# A minibinder against human interleukin-22

## The starting design

The starting design was a helical minibinder of 91 residues, modelled with its first two helices lying against human interleukin-22.

Target sequence: QGGAAAPISSHARLDKSNFQQPYITNRTFMLAKEASLADNNTDVRLIGEKLFHGVSMSERCYLMKQVLNFTLEEVLFPQSDRFQPYMQEVVPFLARLSNRLSTCHIEGDDLHIQRNVQKLKDTVKKLGESGEIKAIGELDLLFMSLRNACI

Starting binder: MKASIFFDLIFDANLFEVMHELRIRGVPKGDYPKELIEAPEKFDEFLRKLLESGDENLTEEDRKFIEEFLSMSKEEKIKLFFEMFGLKVIN

Structure prediction before any mutation:
């Protein structure tokens, strides 16, 4: 029965140049800063140790792909009229990164990853709009985590 | 101060992963981790070497950033790391 376990085939990587674009990097960090100033829950962290718990280094890019997709679909698109002019520039950039990760998969069971991502989703949804603002306020960390995990 | 220049140089100085882990874990109240305390000196050393190398790819903006950073006190540099990486003190 083929044991095909090696994850060599599905792990898409991003070229370093995606993270070396001065203009959009600055705009991403400015968007995060503007949102963090509006964030009233500064003692809560979405992208923190719990998100990475039990996730191997080789799995981190796939994990961050899930977080990126959630953030785009459930946070950024619904809030797309906020925090201009940064939002209108940053959303397309992150969407392009998501598209470039469209083939990023892992071999085998991703249940541990889906559980960690679900906890992040639940935290955002529990906080309502405040959770969405918090997620936008962590876009600098999302950027850094994608760079660290997916290059 | 431009974030992209900062992060590109931090990455090239091999400090990015360490700071990212500090962002994830948090910074203990009272006792800063050795990695954070040492980071200003390590970055200074990298930046001075970069200036001395005569790298043609350094723009005037890059050089201005480097000179500005090198002129900062250690305390100002640590504050900048907190600000740029969003580090938070935890109990």
């Amino acid at each position: 029965q083929g044991g095909a376990a090696a994850p060599i085939s599905s792990h898409a990587r991003l070229d370093k140049s995606n993270f070396q674009q001065p203009y959009i990097t600055n705009r991403t960090f400015m968007l995060a800063k503007e949102a963090s100033l509006a964030d009233n829950n500064t003692d809560v962290r979405l992208i923190g140790e719990k998100l990475f718990h039990g996730v191997s280094m080789s799995e981190r890019c796939y994990l961050m792909k899930q977080v990126l997709n959630f953030t785009l679909e459930e946070v950024l698109f619904p809030q797309s009229d906020r925090f201009q002019p940064y939002m209108q520039e940053v959303v397309p950039f992150l969407a392009r990164l998501s598209n470039r990760l469209s083939t990023c998969h892992i071999e085998g069971d991703d249940l541990h990853i889906q559980r960690n991502v679900q906890k992040l989703k639940d935290t955002v949804k529990k906080l309502g709009e405040s959770g969405e603002i918090k997620a936008i306020g962590e876009l600098d960390l999302l950027f850094m985590s994608l760079r660290n995990a997916c290059i | 101060m431009k974030a992209s220049i900062f992060f590109d140089l931090i990455f090239d100085a091999n400090l990015f992963e360490v700071m990212h882990e500090l962002r994830i874990r948090g910074v203990p109240k009272g006792d800063y981790p050795k990695e954070l305390i040492e980071a200003p000196e390590k970055f200074d050393e990298f930046l001075r070497k970069l200036l001395e190398s005569g790298d043609e790819n350094l723009t005037e903006e890059d050089r201005k950033f480097i000179e500005e950073f090198l002129s900062m006190s250690k305390e100002e540099k640590i504050k900048l790391f907190f600000e740029m990486f969003g580090l938070k003190v935890i109990n």

On binder helix 1, Ser4, Phe7 and Phe11 rested against the target, while Asp8 and Asp12 formed salt bridges with target Arg147 and Lys16, respectively. Helix 2 placed Phe16 and His20 around target Met144, and its Arg23 paired with target Asp140. All structures and binding effects here were predicted from computer-generated interfaces, and none was measured.

## Helix 2 and the surface around target Met144

The first mutant changed histidine 20 to phenylalanine. The histidine lay against target Met144 and Ser145 and hydrogen-bonded to Ser145 and Asn148. According to the prediction, the mutant bound worse than the parent sequence, meaning the best design so far. It had no reliable pose. Phenylalanine cannot make those hydrogen bonds, which may have mattered in this particular background.

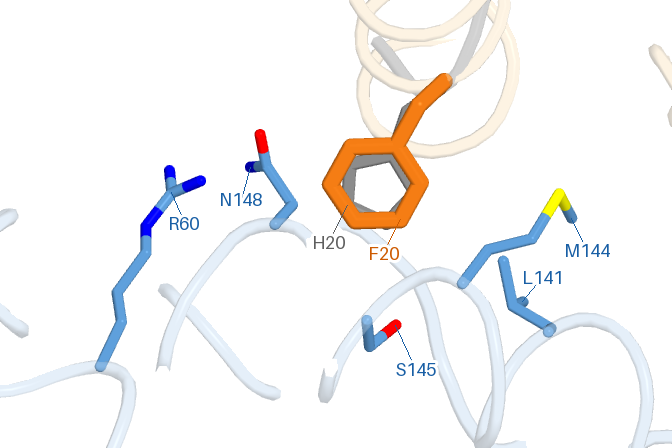
Histidine 20 to phenylalanine, with the old side chain gray, the new one orange, and target residues including Met144, Ser145 and Asn148 blue. In every panel, a dashed line is a polar contact in that particular model; a bond that most other predictions lack is treated as absent in the text.

The next mutant combined serine 4 to aspartate, histidine 20 to phenylalanine and serine 71 to asparagine. Ser4 touched target Pro22 and Thr25, while Ser71, on helix 4, had no lasting contact. Introducing the three lowered predicted affinity. The binder's placement was uncertain, and the two added mutations evidently did not rescue Phe20 here.

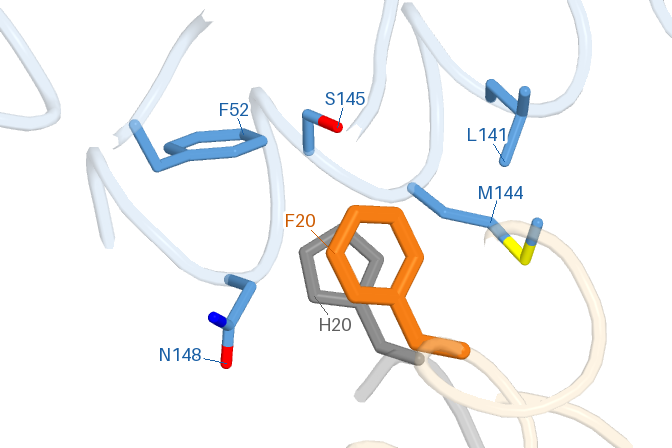
Histidine 20 to phenylalanine beside target Phe52, Leu141, Met144, Ser145 and Asn148.

Three helix 2 mutations came together: phenylalanine 16 to tyrosine, histidine 20 to arginine and isoleucine 24 to arginine. Phe16 met target Met144, Arg147 and Asn148, and Ile24 met target Gly48, Glu49 and Phe52. Against the parent sequence, the set was predicted to give a poorer binder. No dependable pose emerged. Two long, charged side chains may have suited this partly nonpolar surface badly, though no mutation was isolated.

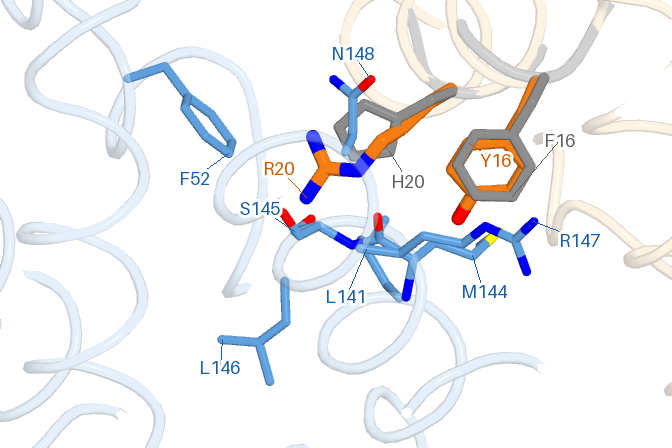
Histidine 20 to arginine and phenylalanine 16 to tyrosine, overlaid on the parent's pose near target Met144, Arg147 and Asn148.

## Helix 1 and its neighbours on helix 2

Still on the starting design, serine 4 to aspartate was joined by methionine 19 to tyrosine and lysine 88 to histidine. Ser4 sat on target Pro22 and Thr25, Met19 had no regular partner, and the loop residue Lys88 lay near the like charge of target Arg45. The prediction flagged a large affinity gain, and this mutant became the parent sequence.

The binder shifted. Asp4 made a backbone hydrogen bond with target Asn26 and, along with binder Ala3 and Phe7, touched target Met30. Binder Asp8 traded its salt bridge for a hydrogen bond to Asn26, and Phe11 left target Lys16 and Arg147. Tyr19 showed no stable contact in this model, and His88 only grazed Arg45. A better seat for helix 1 and less charge repulsion were plausible causes, but the credit could not be divided.

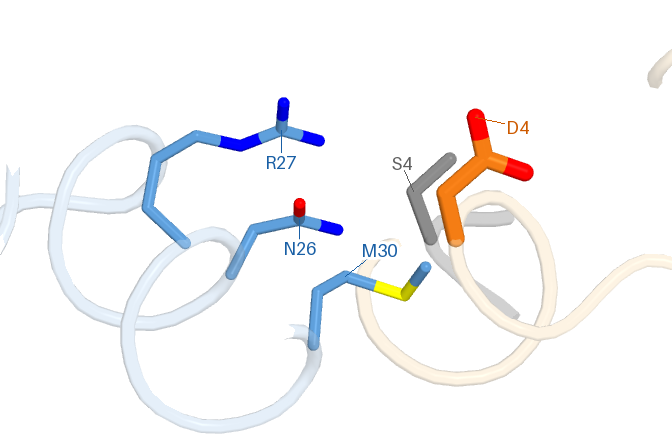
Serine 4 to aspartate near target Asn26, Arg27 and Met30, with the old binder overlaid on the new pose.

Phenylalanine 11 to tryptophan was paired with arginine 25 to aspartate. Phe11 now rested on target Gln20, Pro22 and Thr25, and Arg25 on target Glu49. By the prediction, this mutant bound far worse than the parent sequence. It could not be placed with confidence. The larger ring may have been crowded, or the aspartate repelled by Glu49.

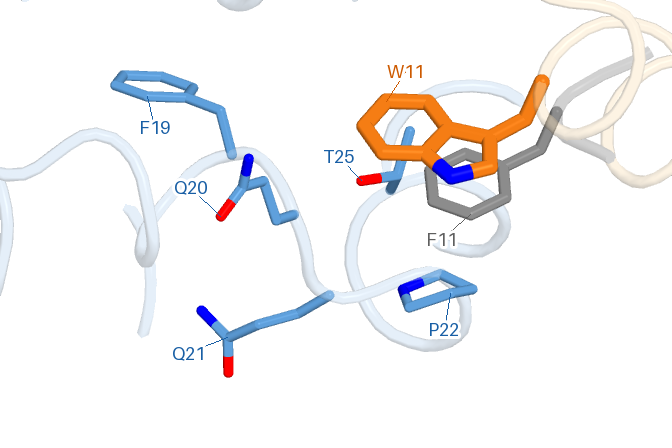
Phenylalanine 11 to tryptophan beside target Gln20, Pro22 and Thr25.

Histidine 20 to phenylalanine was then tried alone on the new parent sequence, where His20 still hydrogen-bonded to target Ser145 and Asn148. Introducing it sharply lowered computed affinity. The pose was unresolved, but this background, too, may have depended on the histidine's polar contacts.

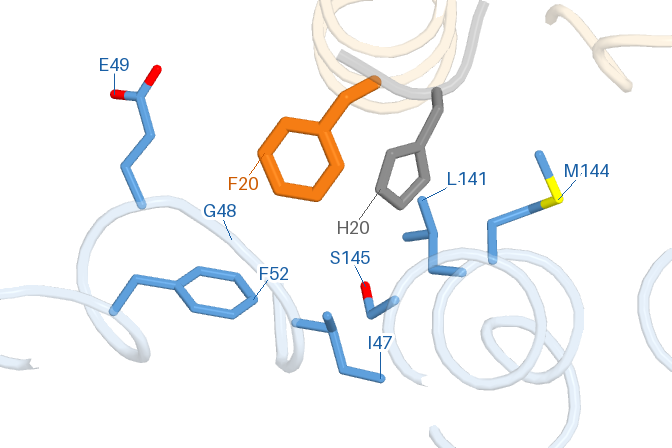
Histidine 20 to phenylalanine among target Ile47, Phe52, Leu141, Met144 and Ser145.

Another mutant changed phenylalanine 7 to serine and aspartate 8 to serine. Phe7 covered target Phe29 and Met30, and Asp8 hydrogen-bonded to target Asn26. The pair was predicted to leave a much poorer binder than the parent sequence. No trustworthy pose was found. Serine was probably too small to replace the ring's packing, and may also have fallen short of Asn26.

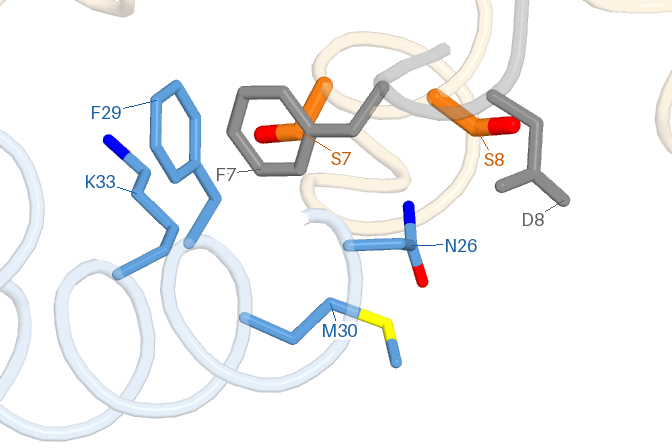
Phenylalanine 7 and aspartate 8, each changed to serine, beside target Asn26, Phe29, Met30 and Lys33.

Aspartate 4 to glutamine came with phenylalanine 11 to leucine. Asp4 engaged target Asn26 and Met30, while Phe11 covered the patch around target Pro22. The calculation flagged a large affinity loss. With no settled pose, the cause remained a guess: leucine offers less surface than phenylalanine, and glutamine lacks the negative charge that can stabilize the start of a helix.

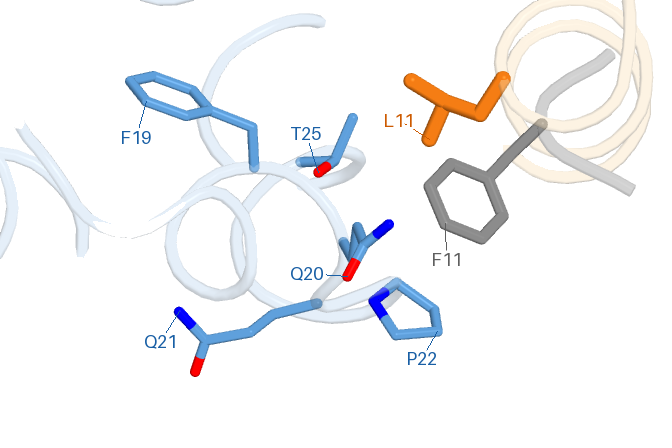
Phenylalanine 11 to leucine, overlaid on the parent's pose near target Gln20, Pro22 and Thr25.

Aspartate 4 to glutamate was combined with glutamate 17 to leucine. Asp4 lay by target Asn26, and Glu17 formed a salt bridge with target Arg147 and a hydrogen bond with Asn148. According to the prediction, the mutant bound far worse than the parent sequence. Its contacts could not be read reliably. Leucine can make neither of Glu17's polar interactions, although the longer side chain at position 4 could also have contributed.

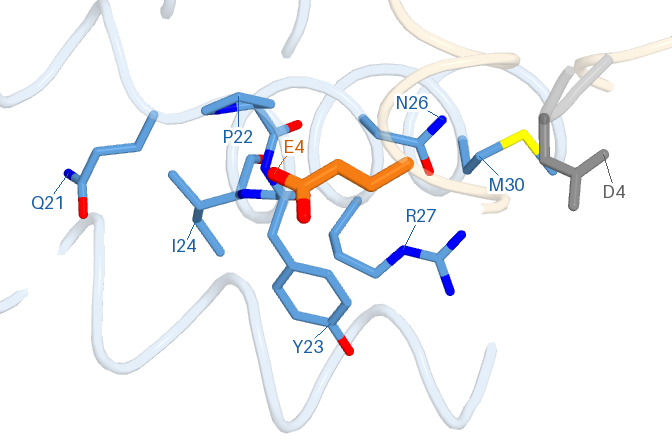
Aspartate 4 to glutamate, overlaid on the parent's pose near target Pro22, Asn26, Arg27 and Met30.

## Binder positions 16 and 20

Phenylalanine 16 to leucine was made alone. In the parent sequence, the ring touched target Thr25, Phe29 and Met144. The mutation was predicted to give a better binder and was carried forward. Leu16 kept Phe29 and Met144 and gave up Thr25, suggesting that a smaller, branched hydrophobic side chain fitted between them more comfortably.

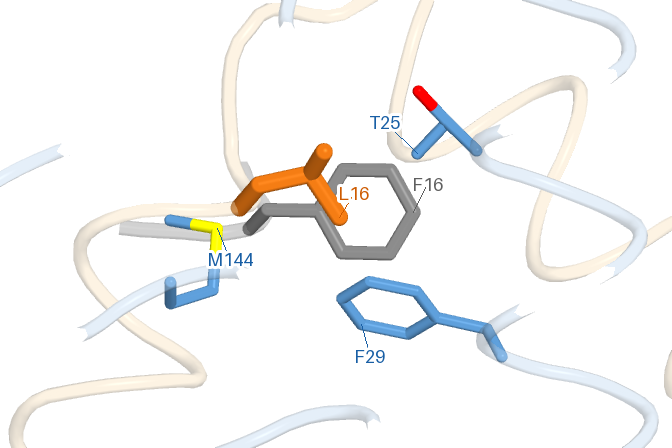
Phenylalanine 16 to leucine beside target Thr25, Phe29 and Met144.

Histidine 20 to phenylalanine was next paired with phenylalanine 82 to arginine. His20 touched target Leu141 and Met144 and retained both hydrogen bonds, while Phe82, on helix 5, had no persistent target contact. The prediction flagged a steep fall in affinity. Phe20 lay against Leu141, Met144 and Ser145 without hydrogen bonds, Arg82 found no partner, and binder Phe11 lost target Gln20 and Pro22. This mutant alone could not show which mutation was responsible.

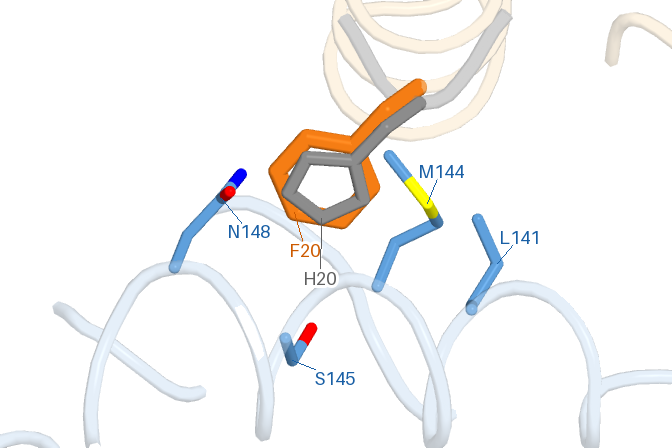
Histidine 20 to phenylalanine beside target Leu141, Met144, Ser145 and Asn148.

On the same parent sequence, histidine 20 to phenylalanine was combined with serine 71 to asparagine. His20 had the contacts just described, and Ser71 had no steady ones. This mutant was predicted to bind better, and it became the parent sequence. Phe20 rested on target Leu141 and Met144, while Asn71 stayed out of the interface. Both mutations had appeared in an unfavorable mutant of the starting design, so background seemed to matter. Perhaps Leu16, one helical turn away, let the ring pack well enough to offset the lost hydrogen bonds, but an indirect effect of Asn71 could not be excluded.

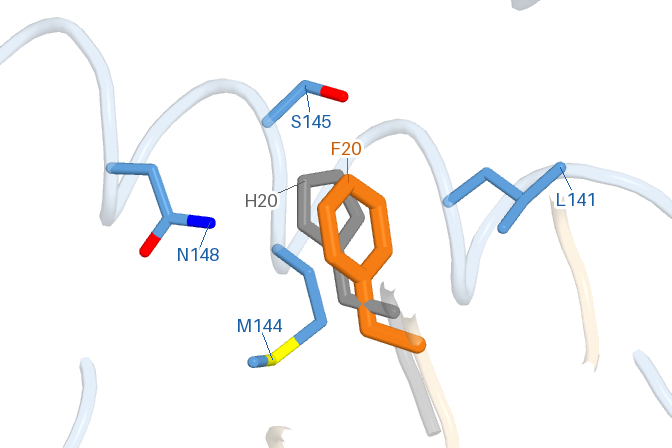
Histidine 20 to phenylalanine with target Leu141, Met144, Ser145 and Asn148 around it.

## Helix 5, the tail and the surface around target Phe29

Phenylalanine 82 to arginine was then made alone, at a position with no regular target partner. Introducing it greatly lowered predicted affinity and left the pose uncertain. Interface contacts did not explain this; a charge there may have disturbed the binder's own fold. The result also made Arg82 a likely contributor to the earlier double mutant's loss.

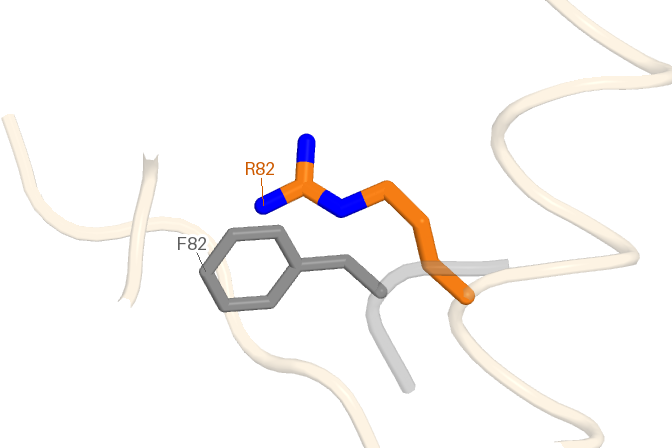
Phenylalanine 82 to arginine, with no target residue near enough to be drawn.

Leucine 16 to phenylalanine came with lysine 34 to proline. Leu16 touched target Phe29 and Met144, while Lys34, on helix 3, made no lasting contact. Against the parent sequence, the pair was predicted to leave a much poorer binder. Phe16 met target Thr25 and Phe29 but not Met144, and Pro34 remained off the interface. The ring may have fitted less well, or the proline may have strained its helix.

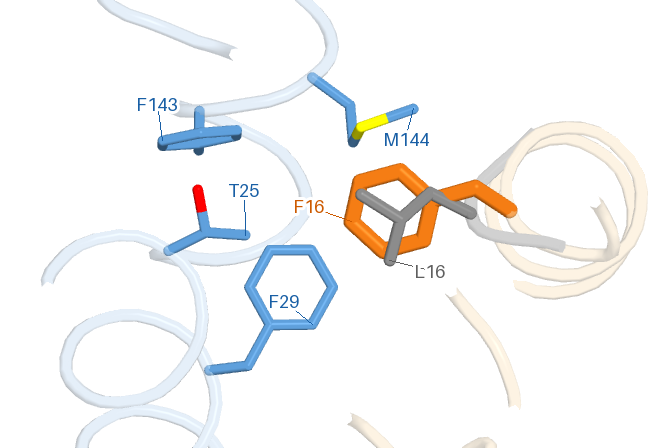
Leucine 16 to phenylalanine beside target Thr25, Phe29, Phe143 and Met144.

Leucine 16 to phenylalanine was also combined with histidine 88 to lysine and asparagine 91 to glutamine. Leu16 bridged target Phe29 and Met144, His88 brushed target Thr42, and Asn91 had no stable partner. The calculation flagged a large affinity loss. The binder moved, with Phe16 on target Met144 and Asn148 and Gln91 still unengaged. Lys88 gained a hydrogen bond to target Ser36 and a salt bridge with Asp39, but approached the like charge of target Lys134. Binder Ala3 and Asp4 found new contacts, yet they and Phe7 all lost target Met30, which may have outweighed the gains.

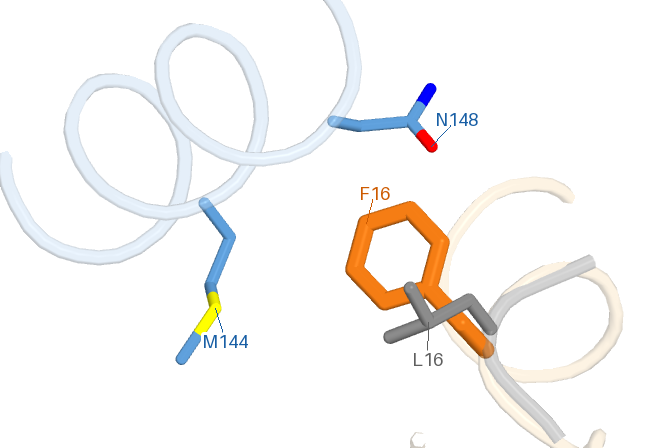
Leucine 16 to phenylalanine near target Met144 and Asn148, with the old binder overlaid on the new pose.

A further mutant changed aspartate 4 to isoleucine, tyrosine 19 to isoleucine and glutamate 83 to tryptophan. Asp4 held target Asn26 and Met30, and Glu83 made a backbone hydrogen bond with target Lys33. Tyr19 by now lay against target Phe29 and Asp140 and hydrogen-bonded to the latter. According to the prediction, the mutant bound far worse than the parent sequence. No clear pose emerged. Isoleucine lacks tyrosine's reach and hydroxyl, but any of the three mutations could have contributed.

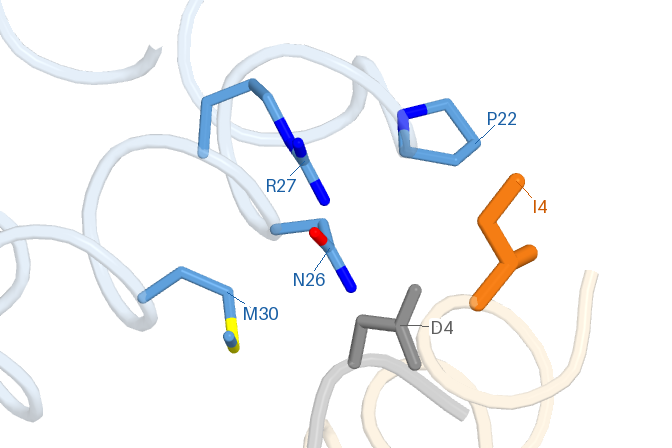
Aspartate 4 to isoleucine, overlaid on the parent's pose near target Pro22, Asn26, Arg27 and Met30.

## The whole interface

The best design carried serine 4 to aspartate, phenylalanine 16 to leucine, methionine 19 to tyrosine, histidine 20 to phenylalanine, serine 71 to asparagine and lysine 88 to histidine. It was predicted to bind far better than the starting design, through a confidently modelled interface.

Final binder: MKADIFFDLIFDANLLEVYFELRIRGVPKGDYPKELIEAPEKFDEFLRKLLESGDENLTEEDRKFIEEFLNMSKEEKIKLFFEMFGLHVIN

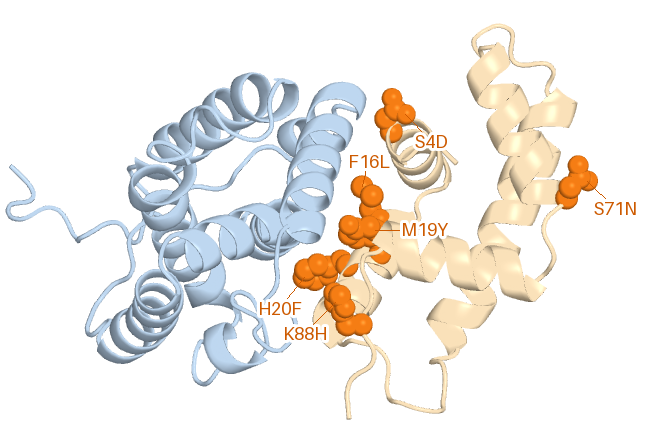
The final complex, with the target pale blue, the binder pale orange and the side chains changed from the start as orange spheres.

The predictions favored hydrophobic cover for target Phe29, Met30, Leu141 and Met144, bordered by polar contacts. On binder helix 1, that meant aromatic rings at position 7, over Phe29 and Met30, and at position 11, by target Pro22, with aspartates at 4 and 8 beside target Asn26. Support for these came only from combined mutations.

On helix 2, the clearest preference was for leucine over phenylalanine at 16. Position 20 favored hydrogen-bonding histidine while Phe16 was present, and phenylalanine came out ahead only alongside Leu16 and Asn71. The favored model also paired binder Glu17 with target Arg147, placed binder Tyr19 and Arg23 on target Asp140, and set binder Ile24 against target Ile47 and Leu141.

The predictions disfavored arginine at binder position 82, even though it lay outside the interface. They also went against combinations that resized the helix 1 rings, replaced Asp4, removed the charge at 17, put arginines at 20 and 24, or placed proline in helix 3.